# Shaping a minibinder against an anti-sigma factor antagonist

The starting design is a 91-residue minibinder that rests its first and third helices on an anti-sigma factor antagonist from Clostridiaceae.

Target: MIIETYIQEHIKIVKISGEVNFENYREFGEGLMRSIKGSHNILLDLEGLTYLNSMGLSCIVKAYAFVKKDKRDFKLCALKEPIKKLFTITKLDKMIALYETLEDARSAYKK

Starting binder: MEEEYSLEDIDPDEFDELFEEANEKKAKIAKKYKGKLDDDEKDELKDELEDYAERLFDRFVKKNKPSESSAEIIYILLRDLMLGKGLELAQ

Predicted structure:
Amino acid sequence: MIIETYIQEHIKIVKISGEVNFENYREFGEGLMRSIKGSHNILLDLEGLTYLNSMGLSCIVKAYAFVKKDKRDFKLCALKEPIKKLFTITKLDKMIALYETLEDARSAYKK
Amino acid sequence: MEEEYSLEDIDPDEFDELFEEANEKKAKIAKKYKGKLDDDEKDELKDELEDYAERLFDRFVKKNKPSESSAEIIYILLRDLMLGKGLELAQ
Repeated sequence: MIIETYIQEHIKIVKISGEVNFENYREFGEGLMRSIKGSHNILLDLEGLTYLNSMGLSCIVKAYAFVKKDKRDFKLCALKEPIKKLFTITKLDKMIALYETLEDARSAYKK
Repeated sequence: MEEEYSLEDIDPDEFDELFEEANEKKAKIAKKYKGKLDDDEKDELKDELEDYAERLFDRFVKKNKPSESSAEIIYILLRDLMLGKGLELAQ
């Protein structure tokens, strides 16, 4: 799995690609926590994320909790349908803002 | 109307420790049931995992005293990790 970051219009975009599984979830969690450091509002772009297990999901929730405790916003976009189901059955879609596209999420930050 | 959840009252390190402990214990319990399981063994495994999830949750609540909404999310996630049903189906 690959994590790439860039800043656009004061938002830090964290792009995640590949699979998060039992073998790499610790590496994913550490990389994600490094990616969200700083003062920027966070947007996770999950277009490239093809598989996510329970421990990978917990890593995202930990990152959410950290960013919210730091009084910053944390949004997700472009979830593939299987990944989106993970968020709906765990009710995380009621806690974390999910958007269909990167542009939808960016528009929500301007409000 | 959607309920508002935030987890702002939860220490991320305490959250991480809870889920790492749950994951390790799940693996330890599952080792007791090596091989193919019959229906009774599947029920016993499920009961043991569920019982442990409840104990982990109770201990976390006593220590951290989360809000009701934060506790609900943590409970849902903890049960899904321990029992595996929802997250494995969504894969």

The binder's helix 1 lies along target S58, V61 and K62 and reaches Y25 and R26. Helix 3 covers a largely nonpolar target surface including M55, L57, T90 and L92, while the binder's opening loop lies near target Y64 and M95. All structures and outcomes here are computed predictions, untested by experiment.

Each variant changes binder residues in the parent sequence, meaning the best design so far, and is compared with it.

## 1. D16->N and E20->D

In helix 1, D16 forms a salt bridge with target K62, while E20 pairs with target R26 and hydrogen-bonds to Y25. Would D16->N with E20->D be a gain or a loss for binding?

A predicted loss, with no reliable placement of the binder. Removing one charge and shortening the other side chain may loosen these polar links.

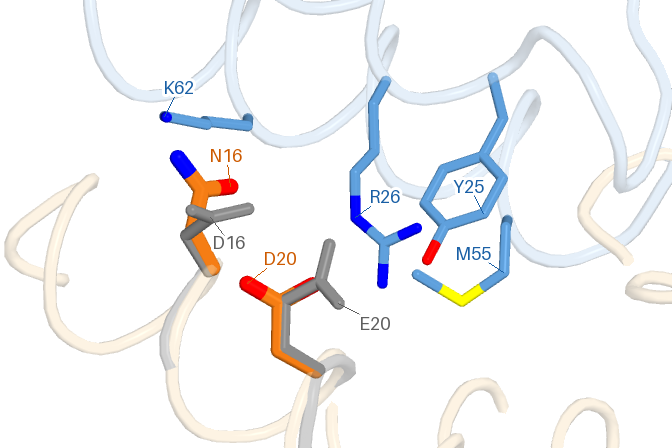
D16->N and E20->D overlaid on the parent's pose, with old side chains gray, new ones orange, and target Y25, R26, M55 and K62 blue. Here and below, any dashes link polar atoms that lie close in one sampled model; some don't hold up in repeat predictions, and the text doesn't count them.

## 2. F15->Q and E20->W

F15 in helix 1 lies against target S58, V61 and K62, and E20 holds target Y25 and R26. Is it true or false that F15->Q with E20->W alters binding very little?

False; predicted binding deteriorates sharply, and the bound arrangement is uncertain. Polar glutamine may suit the ring's site poorly, or tryptophan may be too bulky for its own.

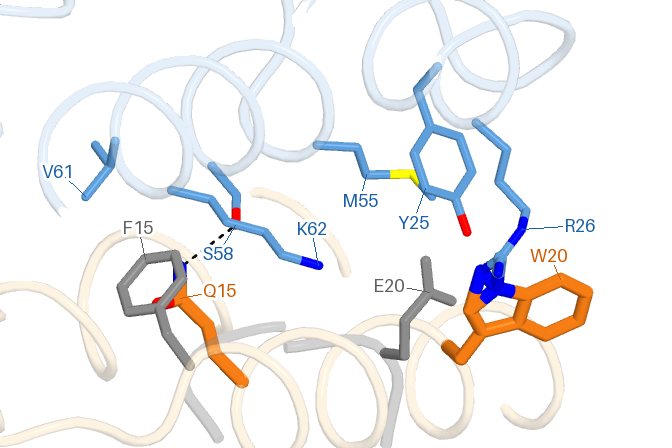
F15->Q and E20->W beside target Y25, R26, S58, V61 and K62.

## 3. E8->D and F15->L

E8, in the opening loop, touches target K68 and pairs with K71; F15 covers target S58, V61 and K62. Does binding survive E8->D and F15->L intact?

Yes, it is predicted to stay about level, and the parent sequence stands. D8 keeps only target K68, L15 just grazes target V61 and A65, and binder P12 picks up target K69. An aromatic ring at position 15 appears dispensable.

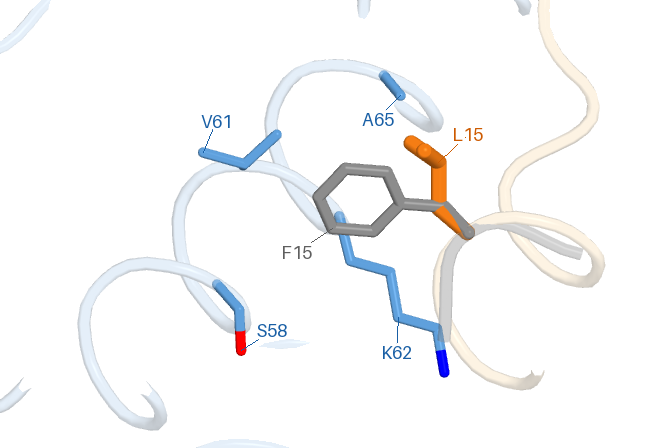
F15->L beside target S58, V61, K62 and A65.

## 4. I76->K and L77->A

In helix 3, I76 rests on target T90 and K91, and L77 sits among target L57, V61, T90 and L92. Do I76->K and L77->A reduce affinity?

Yes, predicted affinity falls steeply, and no convincing complex emerges. Alanine probably leaves a hydrophobic gap, while lysine brings a like charge toward target K91; either could be responsible.

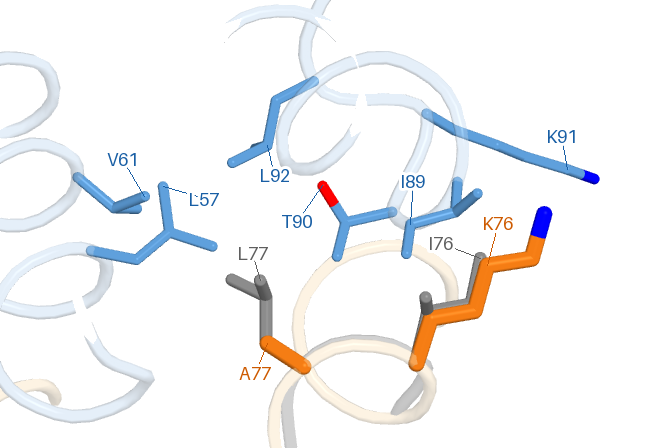
I76->K and L77->A overlaid on the parent's pose, near target L57, V61, T90 and K91.

## 5. I76->L and E88->H

I76 touches target T90 and K91, whereas E88, in the closing loop, has no lasting contact. Do I76->L and E88->H affect how the binder binds?

They seem to: predicted binding improves, and both changes are carried forward. L76 keeps the same partners, while binder Y5 loses its backbone hydrogen bond to target Y64 and binder E8 its salt bridge to target K71. These contacts do not explain the gain.

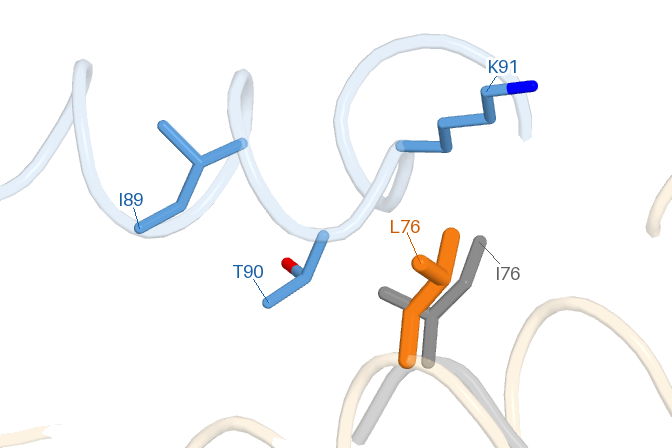
I76->L beside target I89, T90 and K91.

## 6. L7->Q and D80->A

In the new parent sequence, loop residue L7 touches target M95, and D80 in helix 3 hydrogen-bonds to target S54 and meets T90. Do L7->Q and D80->A reduce binding?

Yes, they greatly reduce modelled binding, leaving the binder's position unresolved. Glutamine may be a poor partner for methionine, and alanine may be too small to fill position 80.

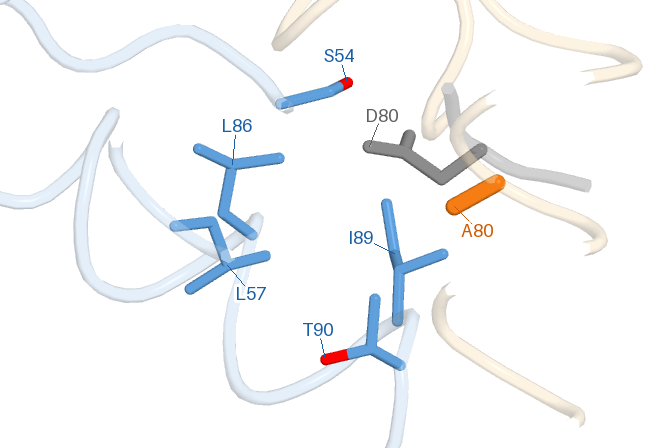
D80->A beside target S54, L86 and T90.

## 7. L81->S and A90->Y

L81 in helix 3 leans on target S54 and M55; A90, in the closing loop, has no regular partner. Would L81->S with A90->Y be a gain or a loss?

A large predicted loss, without a dependable bound structure. Serine plausibly gives up nonpolar cover over target M55, though the added tyrosine could also interfere.

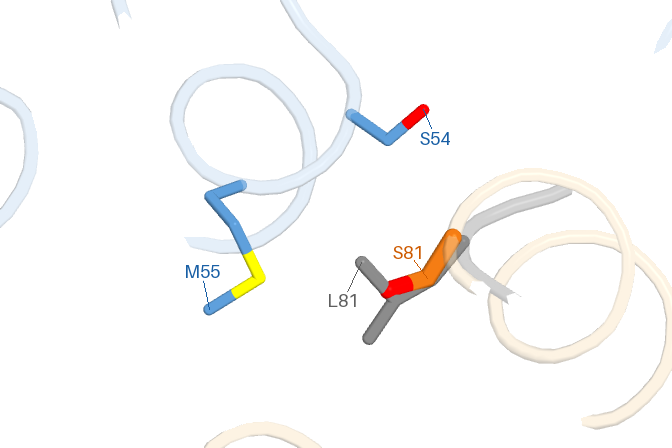
L81->S beside target S54 and M55.

## 8. D43->E and L81->R

D43 in helix 2 makes no consistent target contact, while L81 meets target S54 and M55. True or false: do D43->E and L81->R leave binding much as it is?

False; computed binding deteriorates badly, and no clear docking emerges. Since the helix 2 change is conservative, the likelier cause is a long, charged arginine replacing leucine.

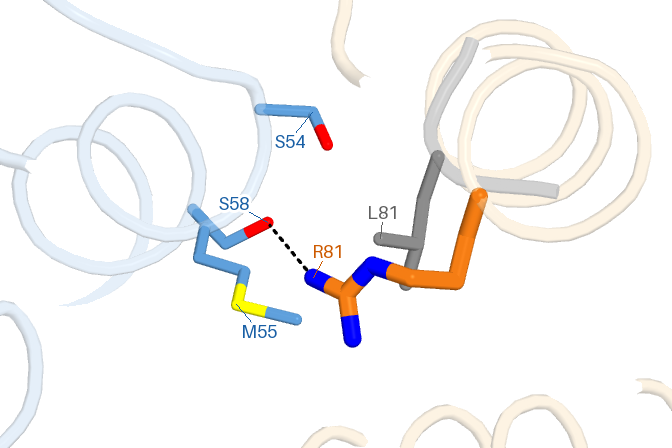
L81->R beside target S54, M55 and S58.

## 9. L81->R and L87->I

L81 lies on target S54 and M55, and loop residue L87 has no stable contact in this parent sequence. Does binding survive L81->R and L87->I intact?

No, it is predicted to weaken greatly, again with no trustworthy placement. A similar result with a different, mild companion change strengthens the case against arginine here.

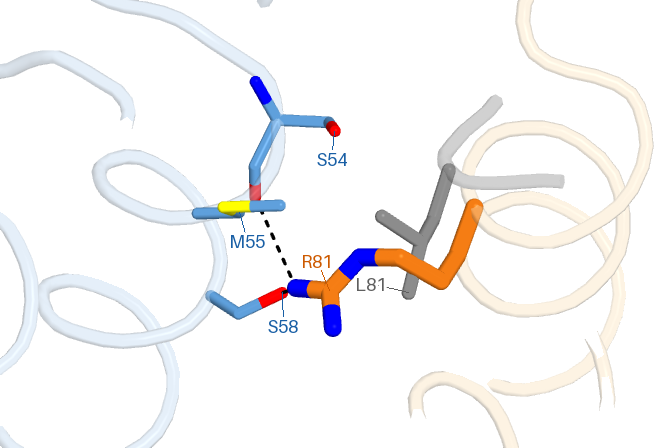
L81->R with target S54, M55 and S58 nearby.

## 10. D80->L and G84->E

D80 hydrogen-bonds to target S54 and touches T90; G84, in the loop after helix 3, has no persistent contact. Do D80->L and G84->E reduce affinity?

No, predicted affinity increases, and both changes join the parent sequence. L80 rests against target S54 and T90, while E84 finds no steady partner in this model. Leucine may suit this partly nonpolar surface because burying a carboxylate means stripping away its water, although neither change is tested alone.

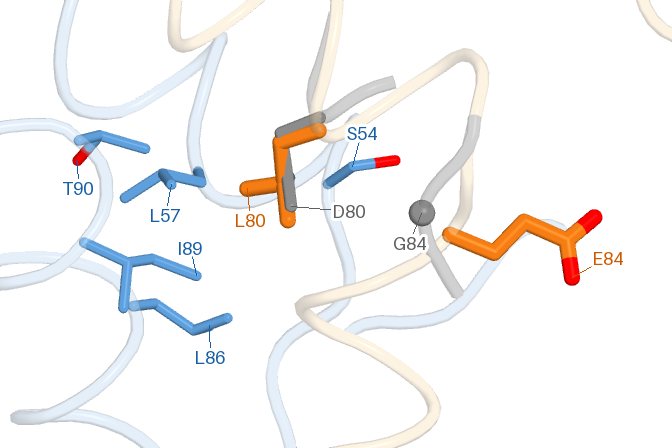
D80->L and G84->E with target S54, L57, L86 and T90.

## 11. D13->L and F15->Q

In helix 1, D13 has no regular target partner, while F15 covers target S58, V61 and K62. Do D13->L and F15->Q affect binding?

They seem to: modelled binding weakens severely. Q15 only brushes those residues and target A65. Binder L7, E8 and P12 also lose touch with target Y64, K68 and A65, respectively. Together with variant 2, this suggests that a nonpolar residue 15 helps seat this end of the binder.

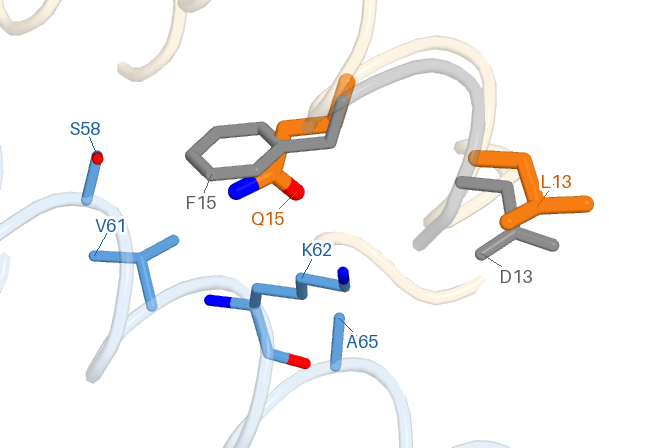
D13->L and F15->Q with target S58, V61, K62 and A65.

## 12. L77->F and L81->P

In helix 3, L77 contacts target L57, V61 and T90, and L81 contacts target S54 and M55. Do L77->F and L81->P reduce binding?

Yes, predicted binding drops far, and the complex is poorly defined. Proline lacks the backbone NH needed for helical hydrogen bonding and may distort the helix, while a rigid phenyl ring may crowd its site.

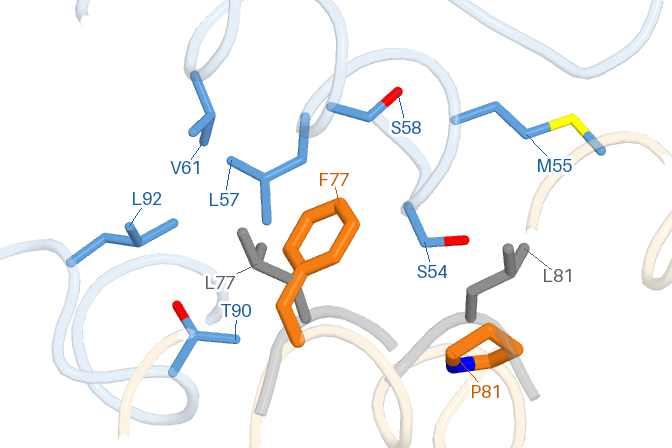
L77->F and L81->P beside target S54, M55, L57, V61 and T90.

## 13. F15->I and E20->L

F15 spans target S58, V61 and K62, and E20 makes polar links to target Y25 and R26. Would F15->I with E20->L be a gain or a loss?

Neither one, as predicted, so the parent sequence stays. I15 touches target V61, and L20 lies against target Y25 without the hydrogen bond or salt bridge. Nonpolar contact may be an adequate substitute for those links.

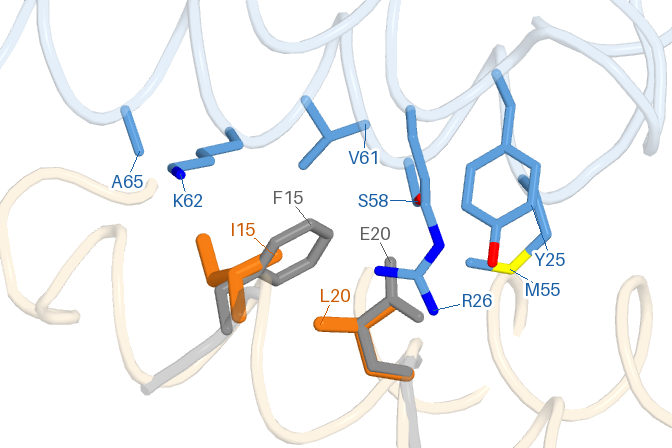
F15->I and E20->L beside target Y25, R26, V61 and K62.

## 14. L77->M and L89->M

L77 sits against target L57, V61 and T90; L89, in the closing loop, has no lasting contact. Is it true or false that L77->M with L89->M alters binding very little?

False; predicted binding improves, and both changes are kept. M77 retains those partners and adds target S58 and L92, while M89 gains no regular partner. Binder L80 now reaches target L86, though binder L7 leaves target Y64. Flexible methionine may fit the site at position 77 more closely, but its contribution is not isolated.

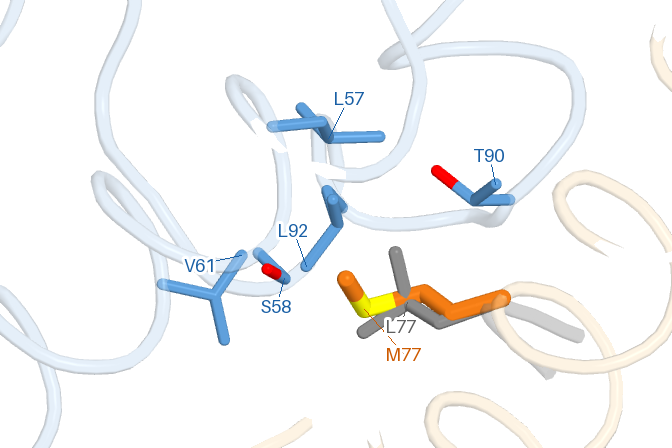
L77->M among target L57, S58, V61, T90 and L92.

## 15. E4->K and L81->R

E4, in the opening loop, skims target K94, and L81 rests on target S54 and M55. Does binding survive E4->K and L81->R intact?

No, computed binding weakens. K4 has no stable contact, while R81 still reaches both target residues. In helix 1, F19 loses target S58, E20 stops resting on target Y25, and N23 loses its hydrogen bond to that tyrosine. Accommodating arginine may disturb the neighboring helix.

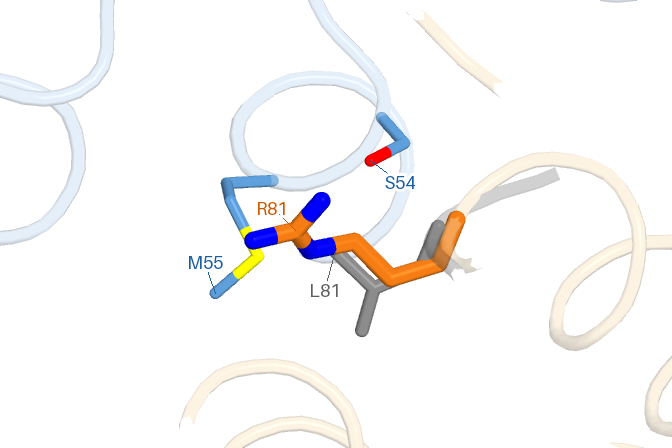
L81->R beside target S54 and M55.

## 16. I73->S and M77->L

I73 in helix 3 touches target L92 and M95, and M77 nestles among target L57, S58, V61, T90 and L92. Do I73->S and the reversion M77->L reduce affinity?

No, predicted affinity seems steady, and neither change is adopted. S73 keeps its neighbors and hydrogen-bonds to the backbone of target T90. L77 gives up target V61 and L92, binder L80 loses target L86, and binder L7 regains target Y64. The new hydrogen bond may offset the reduced packing.

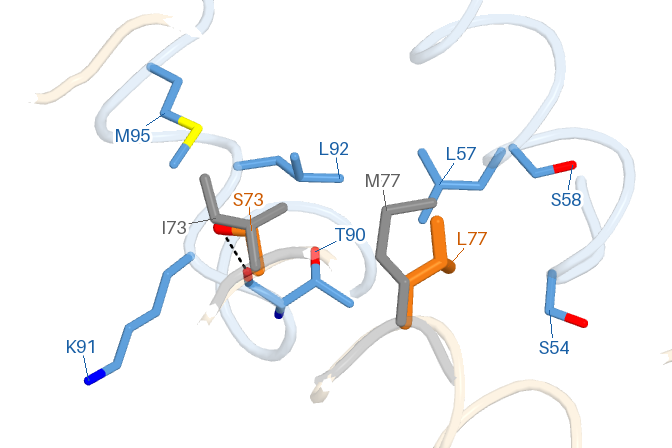
I73->S and M77->L beside target L57, S58, T90, L92 and M95.

## 17. F15->Y and E20->Q

F15 lies over target S58, V61 and K62, while E20 bonds to target Y25 and R26. Do F15->Y and E20->Q affect binding?

They seem to: predicted binding weakens. Y15 keeps the ring's contacts and adds a hydrogen bond to the backbone of target S58, but Q20 only grazes target Y25, R26 and M55, and binder F19 loses target M55. Glutamine may offer neither glutamate's charge pairing nor leucine's packing, though the tyrosine hydroxyl could also carry a cost.

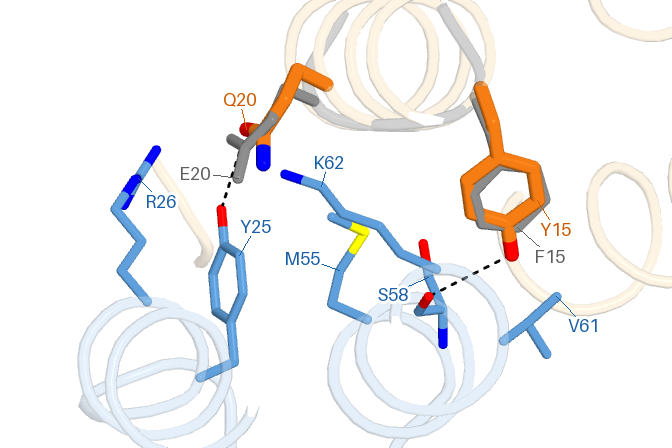
F15->Y and E20->Q beside target Y25, R26, M55, S58 and K62.

## 18. D16->W and L81->N

D16 forms a salt bridge with target K62, and L81 covers target S54 and M55. Do D16->W and L81->N reduce binding?

No, modelled binding holds, and the parent sequence is retained. W16 spreads across target Y25, M55, S58, C59 and K62, and N81 hydrogen-bonds to target S54, while binder E20 loses its hold on target Y25. Tryptophan's broad surface and the new hydrogen bond may compensate for the missing leucine.

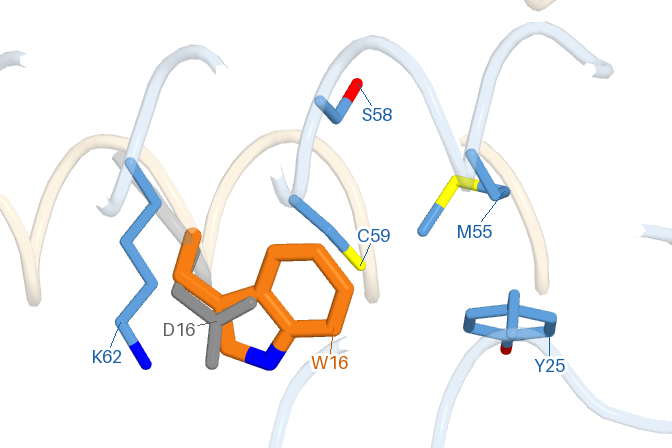
D16->W beside target Y25, M55, S58, C59 and K62.

## The resulting design and what this target favors

The best design is variant 14, predicted to bind far better than the start. It carries I76->L, E88->H, D80->L, G84->E, L77->M and L89->M.

Final binder: MEEEYSLEDIDPDEFDELFEEANEKKAKIAKKYKGKLDDDEKDELKDELEDYAERLFDRFVKKNKPSESSAEIIYLMLRLLMLEKGLHMAQ

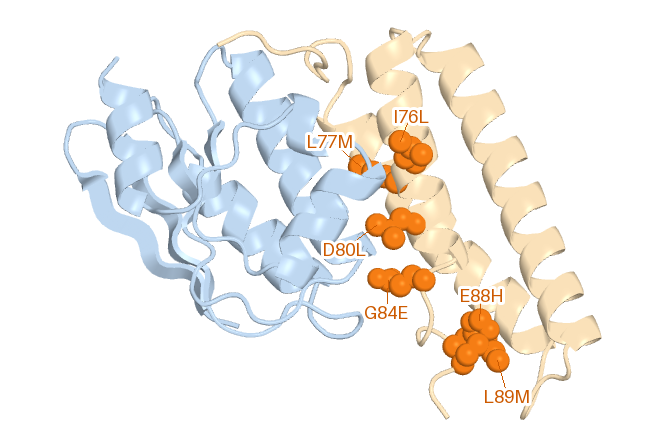
The whole final complex, with the target pale blue, the binder pale orange and side chains that differ from the start as orange spheres.

The predictions favor a nonpolar face on binder helix 3: L76 against target T90 and K91, flexible M77 among target L57, V61 and L92, L80 by target L86 and T90, and L81 over target S54 and M55. Polar links flank this face in the confidently modelled final complex, where binder E72 pairs with target K91 and binder E84 now hydrogen-bonds to target S54.

On helix 1, they favor a hydrophobic residue 15 near target V61, with phenylalanine, leucine and isoleucine all tolerated. Acidic residues at 16 and 20 complement target K62 and R26, although variants with tryptophan at 16 or leucine at 20 fare about as well.

Because the changes come in pairs, individual preferences remain inferences. The predictions argue most consistently against glutamine at binder position 15 and arginine at 81. They also discourage serine or proline at 81, lysine at 76, alanine or phenylalanine at 77, and alanine at 80. Overall, they favor well-fitted nonpolar side chains at the center of the interface, with polar ones where a hydrogen bond or an opposite charge is within reach.